Client: Which surface of my target, a Serinicoccus kinase, does this 71-residue minibinder cover?

Target sequence: MDQSEVVAVARARPWADQEWAAALLQRFPDVLAATVRRWDLVIERAHTDGVGLPVLEVRRGGEPAAVKFDDAGTDLGQQVRVMQAAAGRGYCRVLDHEADLGAALLERLGPSLARTTADGLAQVEVLVGLLEQAWELPLEVAQDEQPGEKASQLLAIVETEIADGGWVHRHTAAFDRAAALSRELVEHPDPDRVVVHGDAHSLNALQRPGGGYAFIDPDGFLCERDYDVGVALRDLMAELEQISGADGPAAAREWHRRQVASVSRRLGLEPDRVDAWAFVERVTTGVWLHRLGYVEEGERWLSTAGLLTSHAR

Starting binder: MKLSKKTQKFAQRMLFKLIKTLQNKGIIDFDDDDDDDEEEKEKGKEEVRNIFVNKDFFSFLILIMKKKKKK

Predicted complex (target, then binder):
Amino acid sequence: MDQSEVVAVARARPWADQEWAAALLQRFPDVLAATVRRWDLVIERAHTDGVGLPVLEVRRGGEPAAVKFDDAGTDLGQQVRVMQAAAGRGYCRVLDHEADLGAALLERLGPSLARTTADGLAQVEVLVGLLEQAWELPLEVAQDEQPGEKASQLLAIVETEIADGGWVHRHTAAFDRAAALSRELVEHPDPDRVVVHGDAHSLNALQRPGGGYAFIDPDGFLCERDYDVGVALRDLMAELEQISGADGPAAAREWHRRQVASVSRRLGLEPDRVDAWAFVERVTTGVWLHRLGYVEEGERWLSTAGLLTSHAR
Amino acid sequence: MKLSKKTQKFAQRMLFKLIKTLQNKGIIDFDDDDDDDEEEKEKGKEEVRNIFVNKDFFSFLILIMKKKKKK
Repeated sequence: MDQSEVVAVARARPWADQEWAAALLQRFPDVLAATVRRWDLVIERAHTDGVGLPVLEVRRGGEPAAVKFDDAGTDLGQQVRVMQAAAGRGYCRVLDHEADLGAALLERLGPSLARTTADGLAQVEVLVGLLEQAWELPLEVAQDEQPGEKASQLLAIVETEIADGGWVHRHTAAFDRAAALSRELVEHPDPDRVVVHGDAHSLNALQRPGGGYAFIDPDGFLCERDYDVGVALRDLMAELEQISGADGPAAAREWHRRQVASVSRRLGLEPDRVDAWAFVERVTTGVWLHRLGYVEEGERWLSTAGLLTSHAR
Repeated sequence: MKLSKKTQKFAQRMLFKLIKTLQNKGIIDFDDDDDDDEEEKEKGKEEVRNIFVNKDFFSFLILIMKKKKKK
């Protein structure tokens, strides 16, 4: 694949005409050329399904690898710090990094967990297994010192949407519970912190050639383990909807409680605290989607959270 | 509307994560690997393009950042 074809993929991105992207795209042909020369790469494919600059499938000396570039949505330096420190435990391996170019050479992985596995519980089991390996990082890898920062961010989102008043009245129970839980997380932080992945969902776990998976795209900040598990669990919406439709909302809540308990027991975590993080993540994600104009999806996320707040029958 | 460099960076990272969430849920699709419907691919790209100029999102983000600064 020619470098000009890779540049064409980058310039075809939906954000390519944005003012902030001009400098990034102006530099990219030179960054790409320097990267190919630095590692003597053969470009096999540029991924077209990504949001940022294209991830490349390459060969170096005949060996498969991937290239990732720094861009507006990525802190590549922090991702490399996390993945290098992990040394293949739970994370993609880093083969090399050129900080001046904003380029990383990574182990080549296969399709995402989102593509290989349709069952939401099977996805969560994979993610939890990866998280157990991922959490064994030195704390200094995060370069983040403020306790409760994630909880404070989530609380600010919830409080600001409540004050705005618009669609909140359709989801009063969910918003009230999210506010109470996020306040509790801010006021009573758990001092037992790790370098979390921070975005542990099925698009960020890629299949290894020999079996199993590895995380990509870590945020890599200091937080409770419960937060990472909450992100993994918040995506179990279709299951709750199906059970609620077939057997009623109380059955869906009981099913949810069993999944939270099972995952929490495996990890040595408190189920109520894991569930608190998951719940606040559901509500805040719904708020963001609603604010992006994806109103139907935002309503779905909040209605699902509402299922979990009701103690009907 | 003019955003601080810190606020713009936070907004861009948040948008990229939300687009991934939408992709994961099958709400948007702009993958060019399959030679499918070109009209459907172009609509998906336009939807994501509109995300980066969404005034409601950025106004909300500004309100959040103001609230954090007061505290």

Consultant: Its first helix runs from the target's Trp15, Trp20 and Val51, past the acidic Asp217 and Asp219, to a hydrophobic patch around Trp288 and Tyr294. Its second helix meets target Pro14, and its third lies along the target helix bearing Thr160. These structures and all the binding effects, however plausible, are computed rather than measured.

Client: What is the expected binding outcome of Phe30Met/Phe52Leu/Leu61Tyr?

Consultant: Probably unchanged binding. In the binder's loop, Met30 only grazes target Gly50, where phenylalanine rests against Gly50 and Val51. In helix 2, Leu52 keeps target Trp15 but gives up Gln18 and Trp20, while binder position 61 stays marginal. The two rings seem dispensable in this combination, but the starting design remains the current lead.

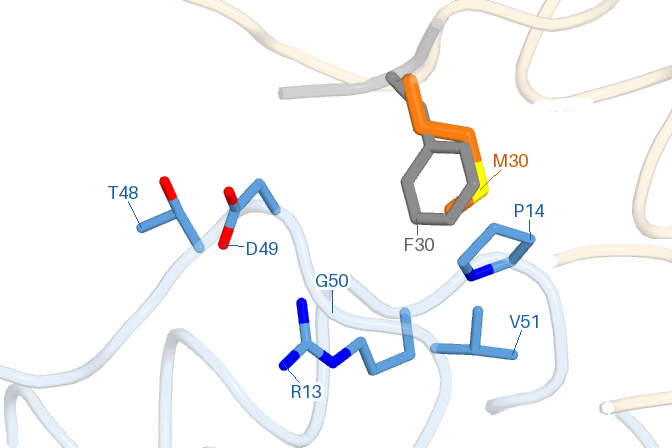
Phe30Met near target Pro14, Gly50 and Val51, with the old side chain gray, the new one orange and target residues blue. Dashes in these pictures mark polar contacts in a single prediction; the text goes by what most predictions agree on, which may be fewer bonds.

Client: How does Phe16Leu/Leu22Tyr/Asp32Asn affect the thermodynamic favourability of binding?

Consultant: It is predicted to drop sharply. No reliable bound arrangement emerges, so the new contacts are unknown. In the current lead, Phe16 nestles among target Trp15, Trp20 and Val51, and Leu22 against target Leu289 and Tyr294, while Asp32 is peripheral. Shrinking one helix 1 contact and enlarging another may spoil the fit.

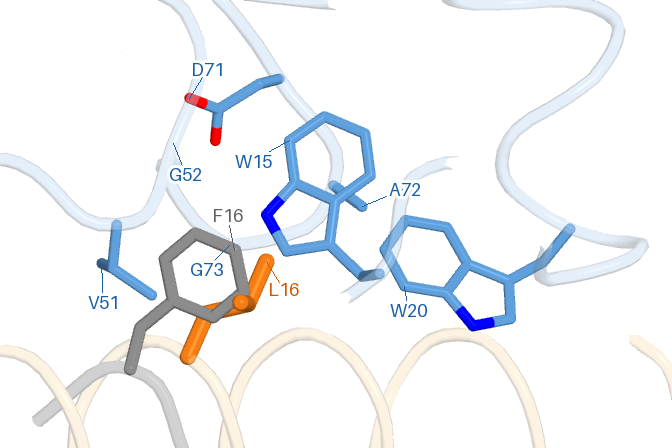
Phe16Leu with target Trp15, Trp20 and Val51.

Client: I need a binder at least as good as the current lead. Does Arg49Lys/Asp56Tyr clear that bar?

Consultant: No, it is predicted to fall far short. Binder Lys49 still touches target Pro14 but lacks arginine's hydrogen bond to its backbone. In helix 3, Tyr56 leans on target Arg291 in place of a salt bridge. Losing arginine's versatile polar group or adding tyrosine's bulk could be responsible; this design cannot separate them.

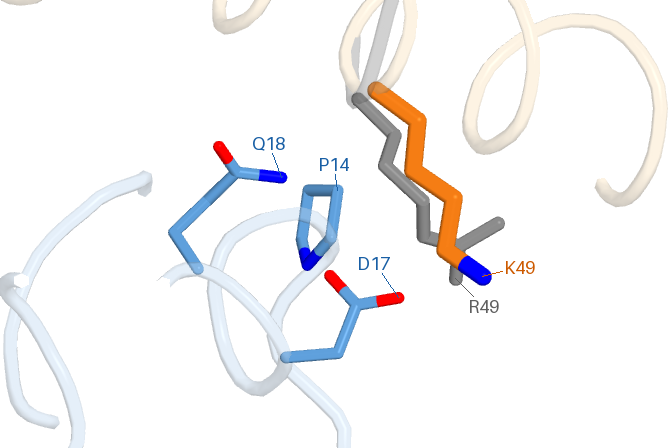
Arg49Lys with target Pro14, Asp17 and Gln18.

Client: Is binding preserved, improved or reduced following Lys17Phe/Arg49Lys/Phe52Leu?

Consultant: Greatly reduced in the prediction, with no dependable placement of the binder. Phenylalanine cannot replace the salt bridge from binder Lys17 to target Asp219, and may leave that acid unpaired. Arg49Lys is also suspect, recurring in a second poor design, whereas Phe52Leu appears in a tolerated one.

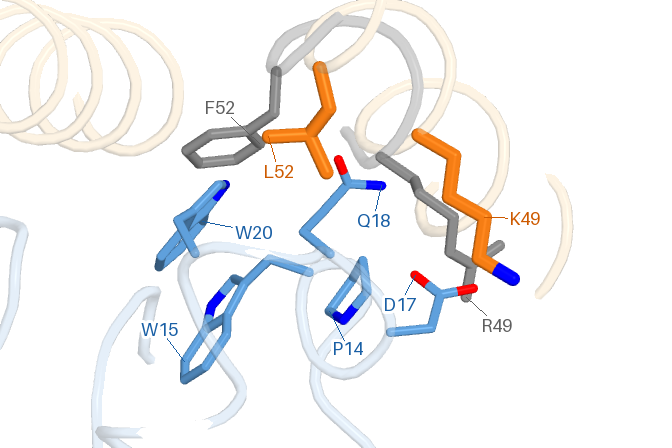
Phe52Leu and Arg49Lys with target Pro14, Trp15 and Trp20.

Client: Is binding diminished in the Leu22Lys/Ile64Leu design?

Consultant: Yes, predicted binding is severely diminished, and the complex has no trustworthy geometry. Lysine puts a charge where binder Leu22 meets the hydrophobic target pair Leu289 and Tyr294. That seems more disruptive than reshaping binder Ile64 against target Ile157, Thr160 and Trp288, though neither substitution is isolated.

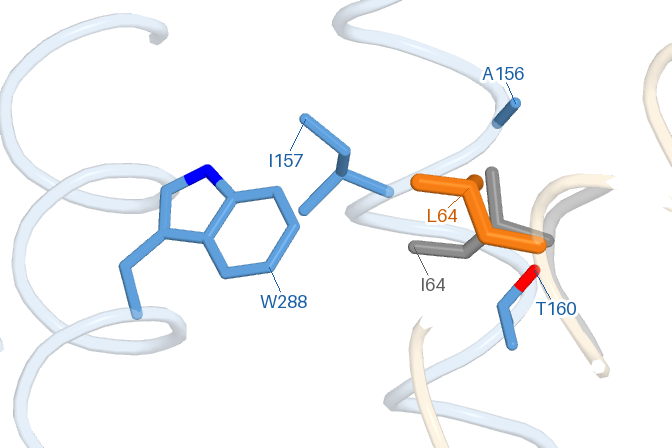
Ile64Leu with target Ile157, Thr160 and Trp288.

Client: What should I expect from Lys25Arg/Leu63Lys?

Consultant: Improved binding is expected. At the end of helix 1, Arg25 trades lysine's hydrogen bond to the backbone of target Asp235 for a salt bridge with Glu297 and packing against Met237 and Trp301, despite the target's nearby Arg300. In helix 3, Lys63 keeps contact with target Thr160 and adds a salt bridge to Asp164. Both plausibly help by combining a long packing surface with a positive tip. This becomes the current lead.

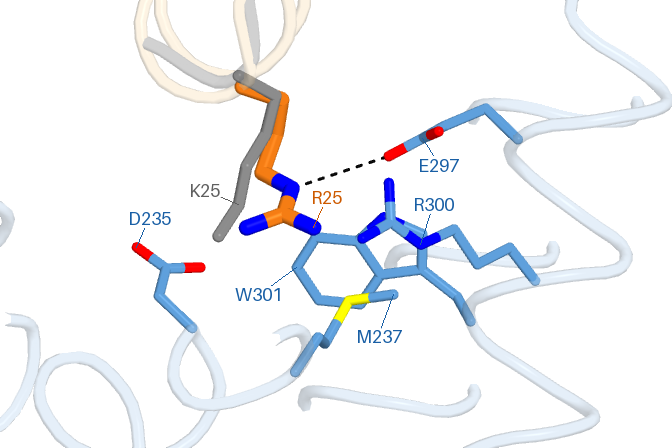
Lys25Arg with target Met237, Glu297 and Trp301.

Client: What happens to the favourability of binding with Arg25Asp/Val48His/Asn54Asp?

Consultant: Computed favourability falls steeply. Binder Asp25 hydrogen-bonds to target Trp301 but faces Glu297 with a like charge, probably turning attraction into repulsion. His48 largely loses valine's contact with target Pro14, and Asp54 shifts a hydrogen bond from the backbone of target Leu292 to Gly293. Either could add to the cost.

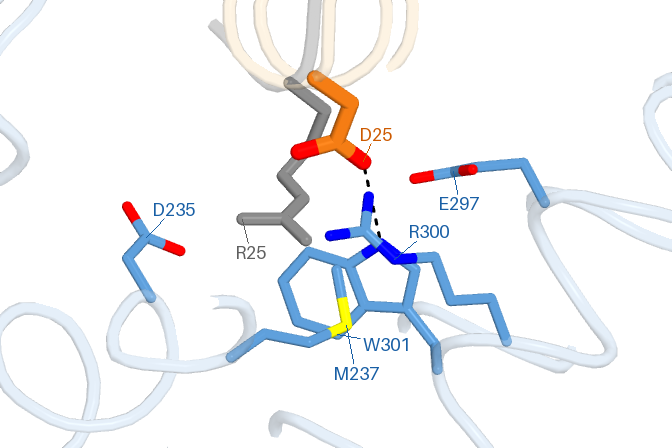
Arg25Asp with target Glu297, Arg300 and Trp301.

Client: Does Gln12Ile/Arg13Asn/Lys68Leu at least match the current lead?

Consultant: Yes, and it is predicted to surpass it. In helix 1, Ile12 keeps target Trp20 and Ala72 and adds Gly73. Asn13 hydrogen-bonds to that glycine's backbone, giving up a salt bridge with target Asp75 that binder Lys9 takes over. In helix 3, Leu68 exchanges a salt bridge with target Glu149 for a seat against Pro147, Ser152, Gln153 and Ala156. Better nonpolar packing may explain the gain, but the credit belongs to the set, which enters the current lead.

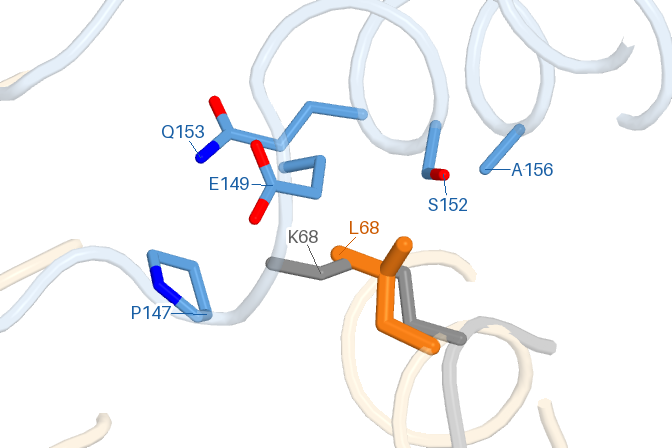
Lys68Leu with target Pro147, Glu149, Gln153 and Ala156.

Client: Does Glu46Lys/Asp56Arg/Lys71Arg preserve, improve or reduce binding?

Consultant: Modelled binding is preserved. Binder position 46 has no lasting target contact either way. Arg56 replaces the salt bridge to target Arg291 with a like-charge contact, but hydrogen-bonds to the backbone of His290, and the binder's terminal Arg71 pairs with target Glu159. Gains may offset losses, or the original bridge may matter little. The current lead stays.

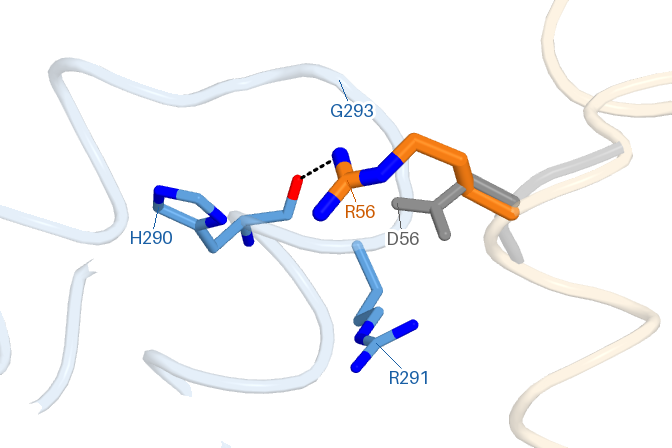
Asp56Arg with target His290, Arg291 and Gly293.

Client: Does Asn13Lys/Leu18Met diminish binding?

Consultant: No, it is predicted to be undiminished. Binder Lys13 leaves target Gly73 for a salt bridge with Asp219, and Met18 covers target Trp288, Leu289 and Leu292 just as leucine does. It looks like an even polar trade beside a conservative hydrophobic swap, and neither is carried forward.

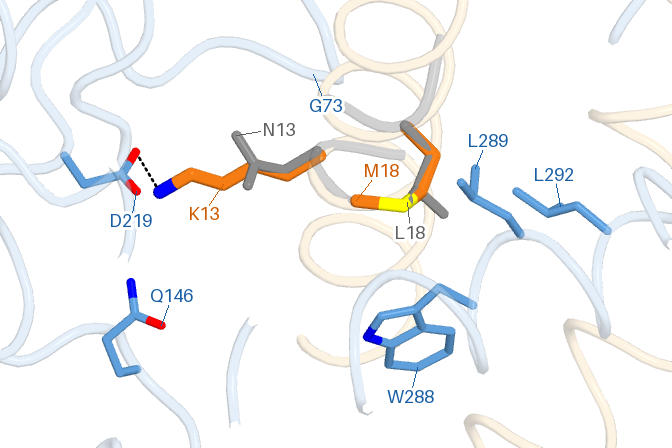
Leu18Met and Asn13Lys with target Gly73, Asp219, Trp288 and Leu292.

Client: What outcome is expected for Thr21Val/Gln23Met/Ile64Val?

Consultant: Probably no change in binding. In helix 1, Val21 settles against target Trp301, which threonine only brushes, while Met23 loses glutamine's hydrogen bond to the backbone of target Asp49. Those effects may cancel. The smaller Val64 still reaches target Ala156, Ile157 and Thr160. The current lead is retained.

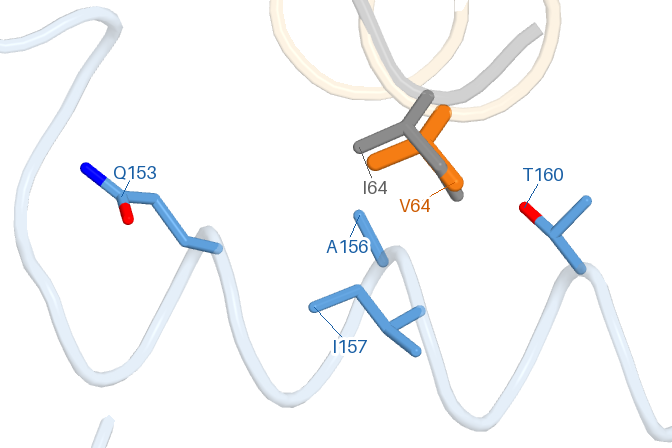
Ile64Val with target Ala156, Ile157 and Thr160.

Client: How does the favourability of binding respond to Phe10Asp/Lys67Met?

Consultant: It goes down in the prediction. Asp10, in helix 1, loses the ring's packing against target Pro147. Met67, in helix 3, keeps target Ala156 but cannot form lysine's salt bridge with Glu159. Binder Gln8, Lys9 and Met65 also lose contacts, so the damage may extend beyond the substituted positions.

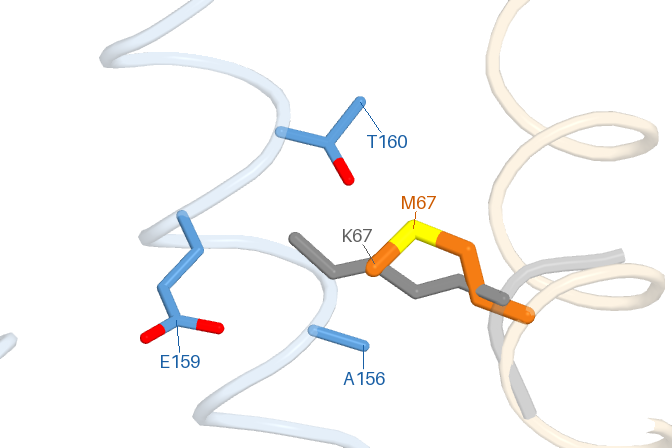
Lys67Met with target Ala156, Glu159 and Thr160.

Client: Is Leu22Arg/Asn54Met/Lys63Asn at least as good as the current lead?

Consultant: No, its predicted binding is much weaker. Binder Arg22 keeps target Leu289 and Tyr294 and pairs with Glu297, but binder Arg25 loses its own bridge to that glutamate, suggesting competition for one partner. Met54 drops the hydrogen bond to the backbone of target Leu292, and Asn63 the salt bridge to target Asp164. A new charge pair may achieve little when it displaces another.

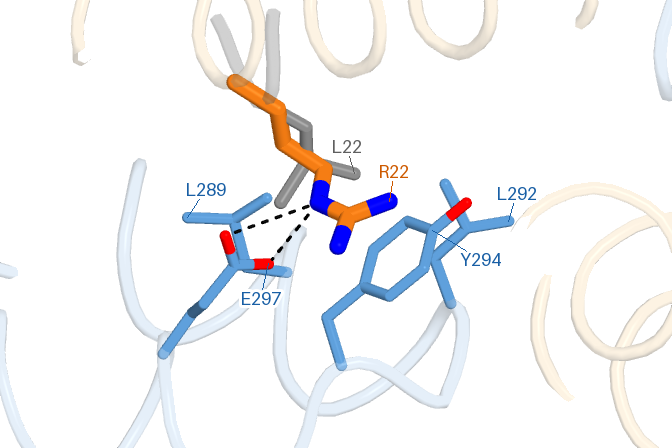
Leu22Arg with target Leu289, Tyr294 and Glu297.

Client: Following Asp32Asn/Ile51Val, is binding improved, reduced or preserved?

Consultant: Preserved, as modelled. Binder loop position 32 hardly engages the target in either form, and Val51 in helix 2 retains isoleucine's contacts with target Leu292 and Tyr294. A smaller branched side chain apparently suffices there, but the current lead stays.

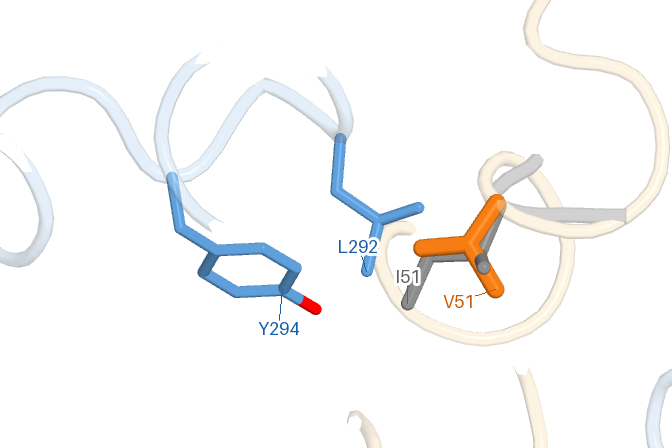
Ile51Val with target Leu292 and Tyr294.

Client: Is binding diminished with Lys17Arg/Arg25Val/Ile28Met?

Consultant: Yes, it is predicted to weaken. Binder Arg17 keeps the salt bridge to target Asp219 and adds one to Asp199, though it approaches the target's positive Lys150. Val25 loses arginine's bridge to target Glu297 and most of its packing, and Met28 in the loop slips away from target Tyr294. Those losses plausibly outweigh any gain.

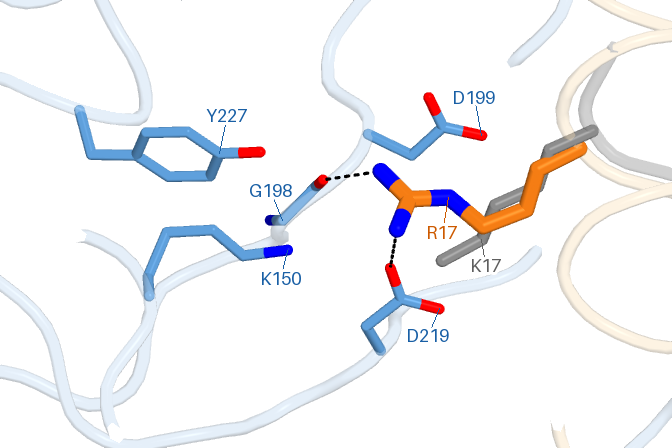
Lys17Arg with target Lys150, Asp199 and Asp219.

Client: What is the expected result of Thr21Ser/Leu22Gln?

Consultant: Diminished binding is expected. Binder position 21 makes only glancing contact either way, while Gln22 keeps target Leu289 but loses Tyr294. A polar amide probably suits this patch less well than leucine. Every design replacing Leu22 fares worse, although each carries other substitutions.

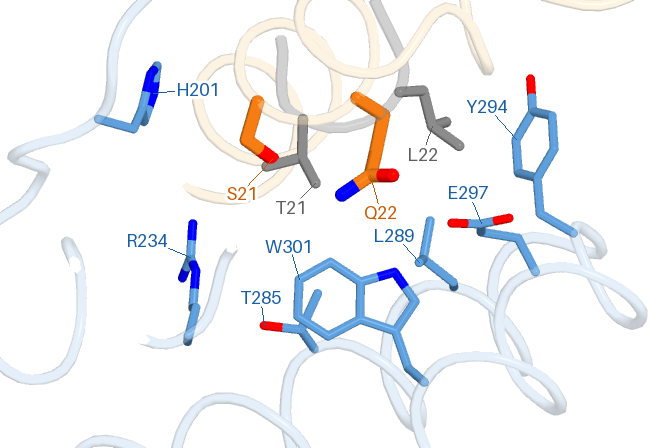
Leu22Gln and Thr21Ser with target His201, Arg234, Leu289 and Tyr294.

Client: Which design comes out best overall?

Consultant: The one carrying Gln12Ile/Arg13Asn/Lys25Arg/Leu63Lys/Lys68Leu. It is predicted to bind better than the start, with a confidently modelled interface.

Final binder: MKLSKKTQKFAINMLFKLIKTLQNRGIIDFDDDDDDDEEEKEKGKEEVRNIFVNKDFFSFLIKIMKKLKKK

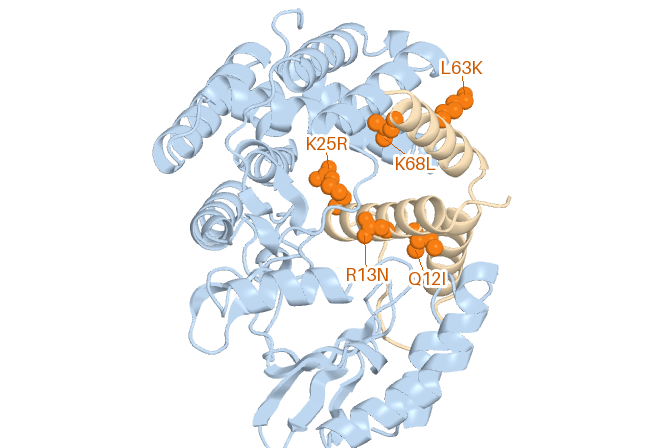
The whole final complex, with the target pale blue, the binder pale orange and the side chains that differ from the start as orange spheres.

Client: What does this target want from a binder?

Consultant: The predictions favour hydrophobic packing supported by well-placed positive charges, though grouped substitutions make each position's role an inference. On the binder, that means aromatic Phe10 and Phe16, leucine at 22, and nonpolar side chains at 12, 28 and 68. Binder Phe57 and Phe60 cover target Trp288 but are never varied. Conservative hydrophobic swaps appear tolerable with Met18, Val51 or Val64.

Long basic side chains are favoured at binder positions 17, 25, 63 and 67, facing target Asp219, Glu297, Asp164 and Glu159 respectively, as is keeping arginine at 49. The predictions argue against polar, charged or bulkier replacements for Leu22, short or acidic side chains at 25, an aromatic ring at 17 and an acid at 10.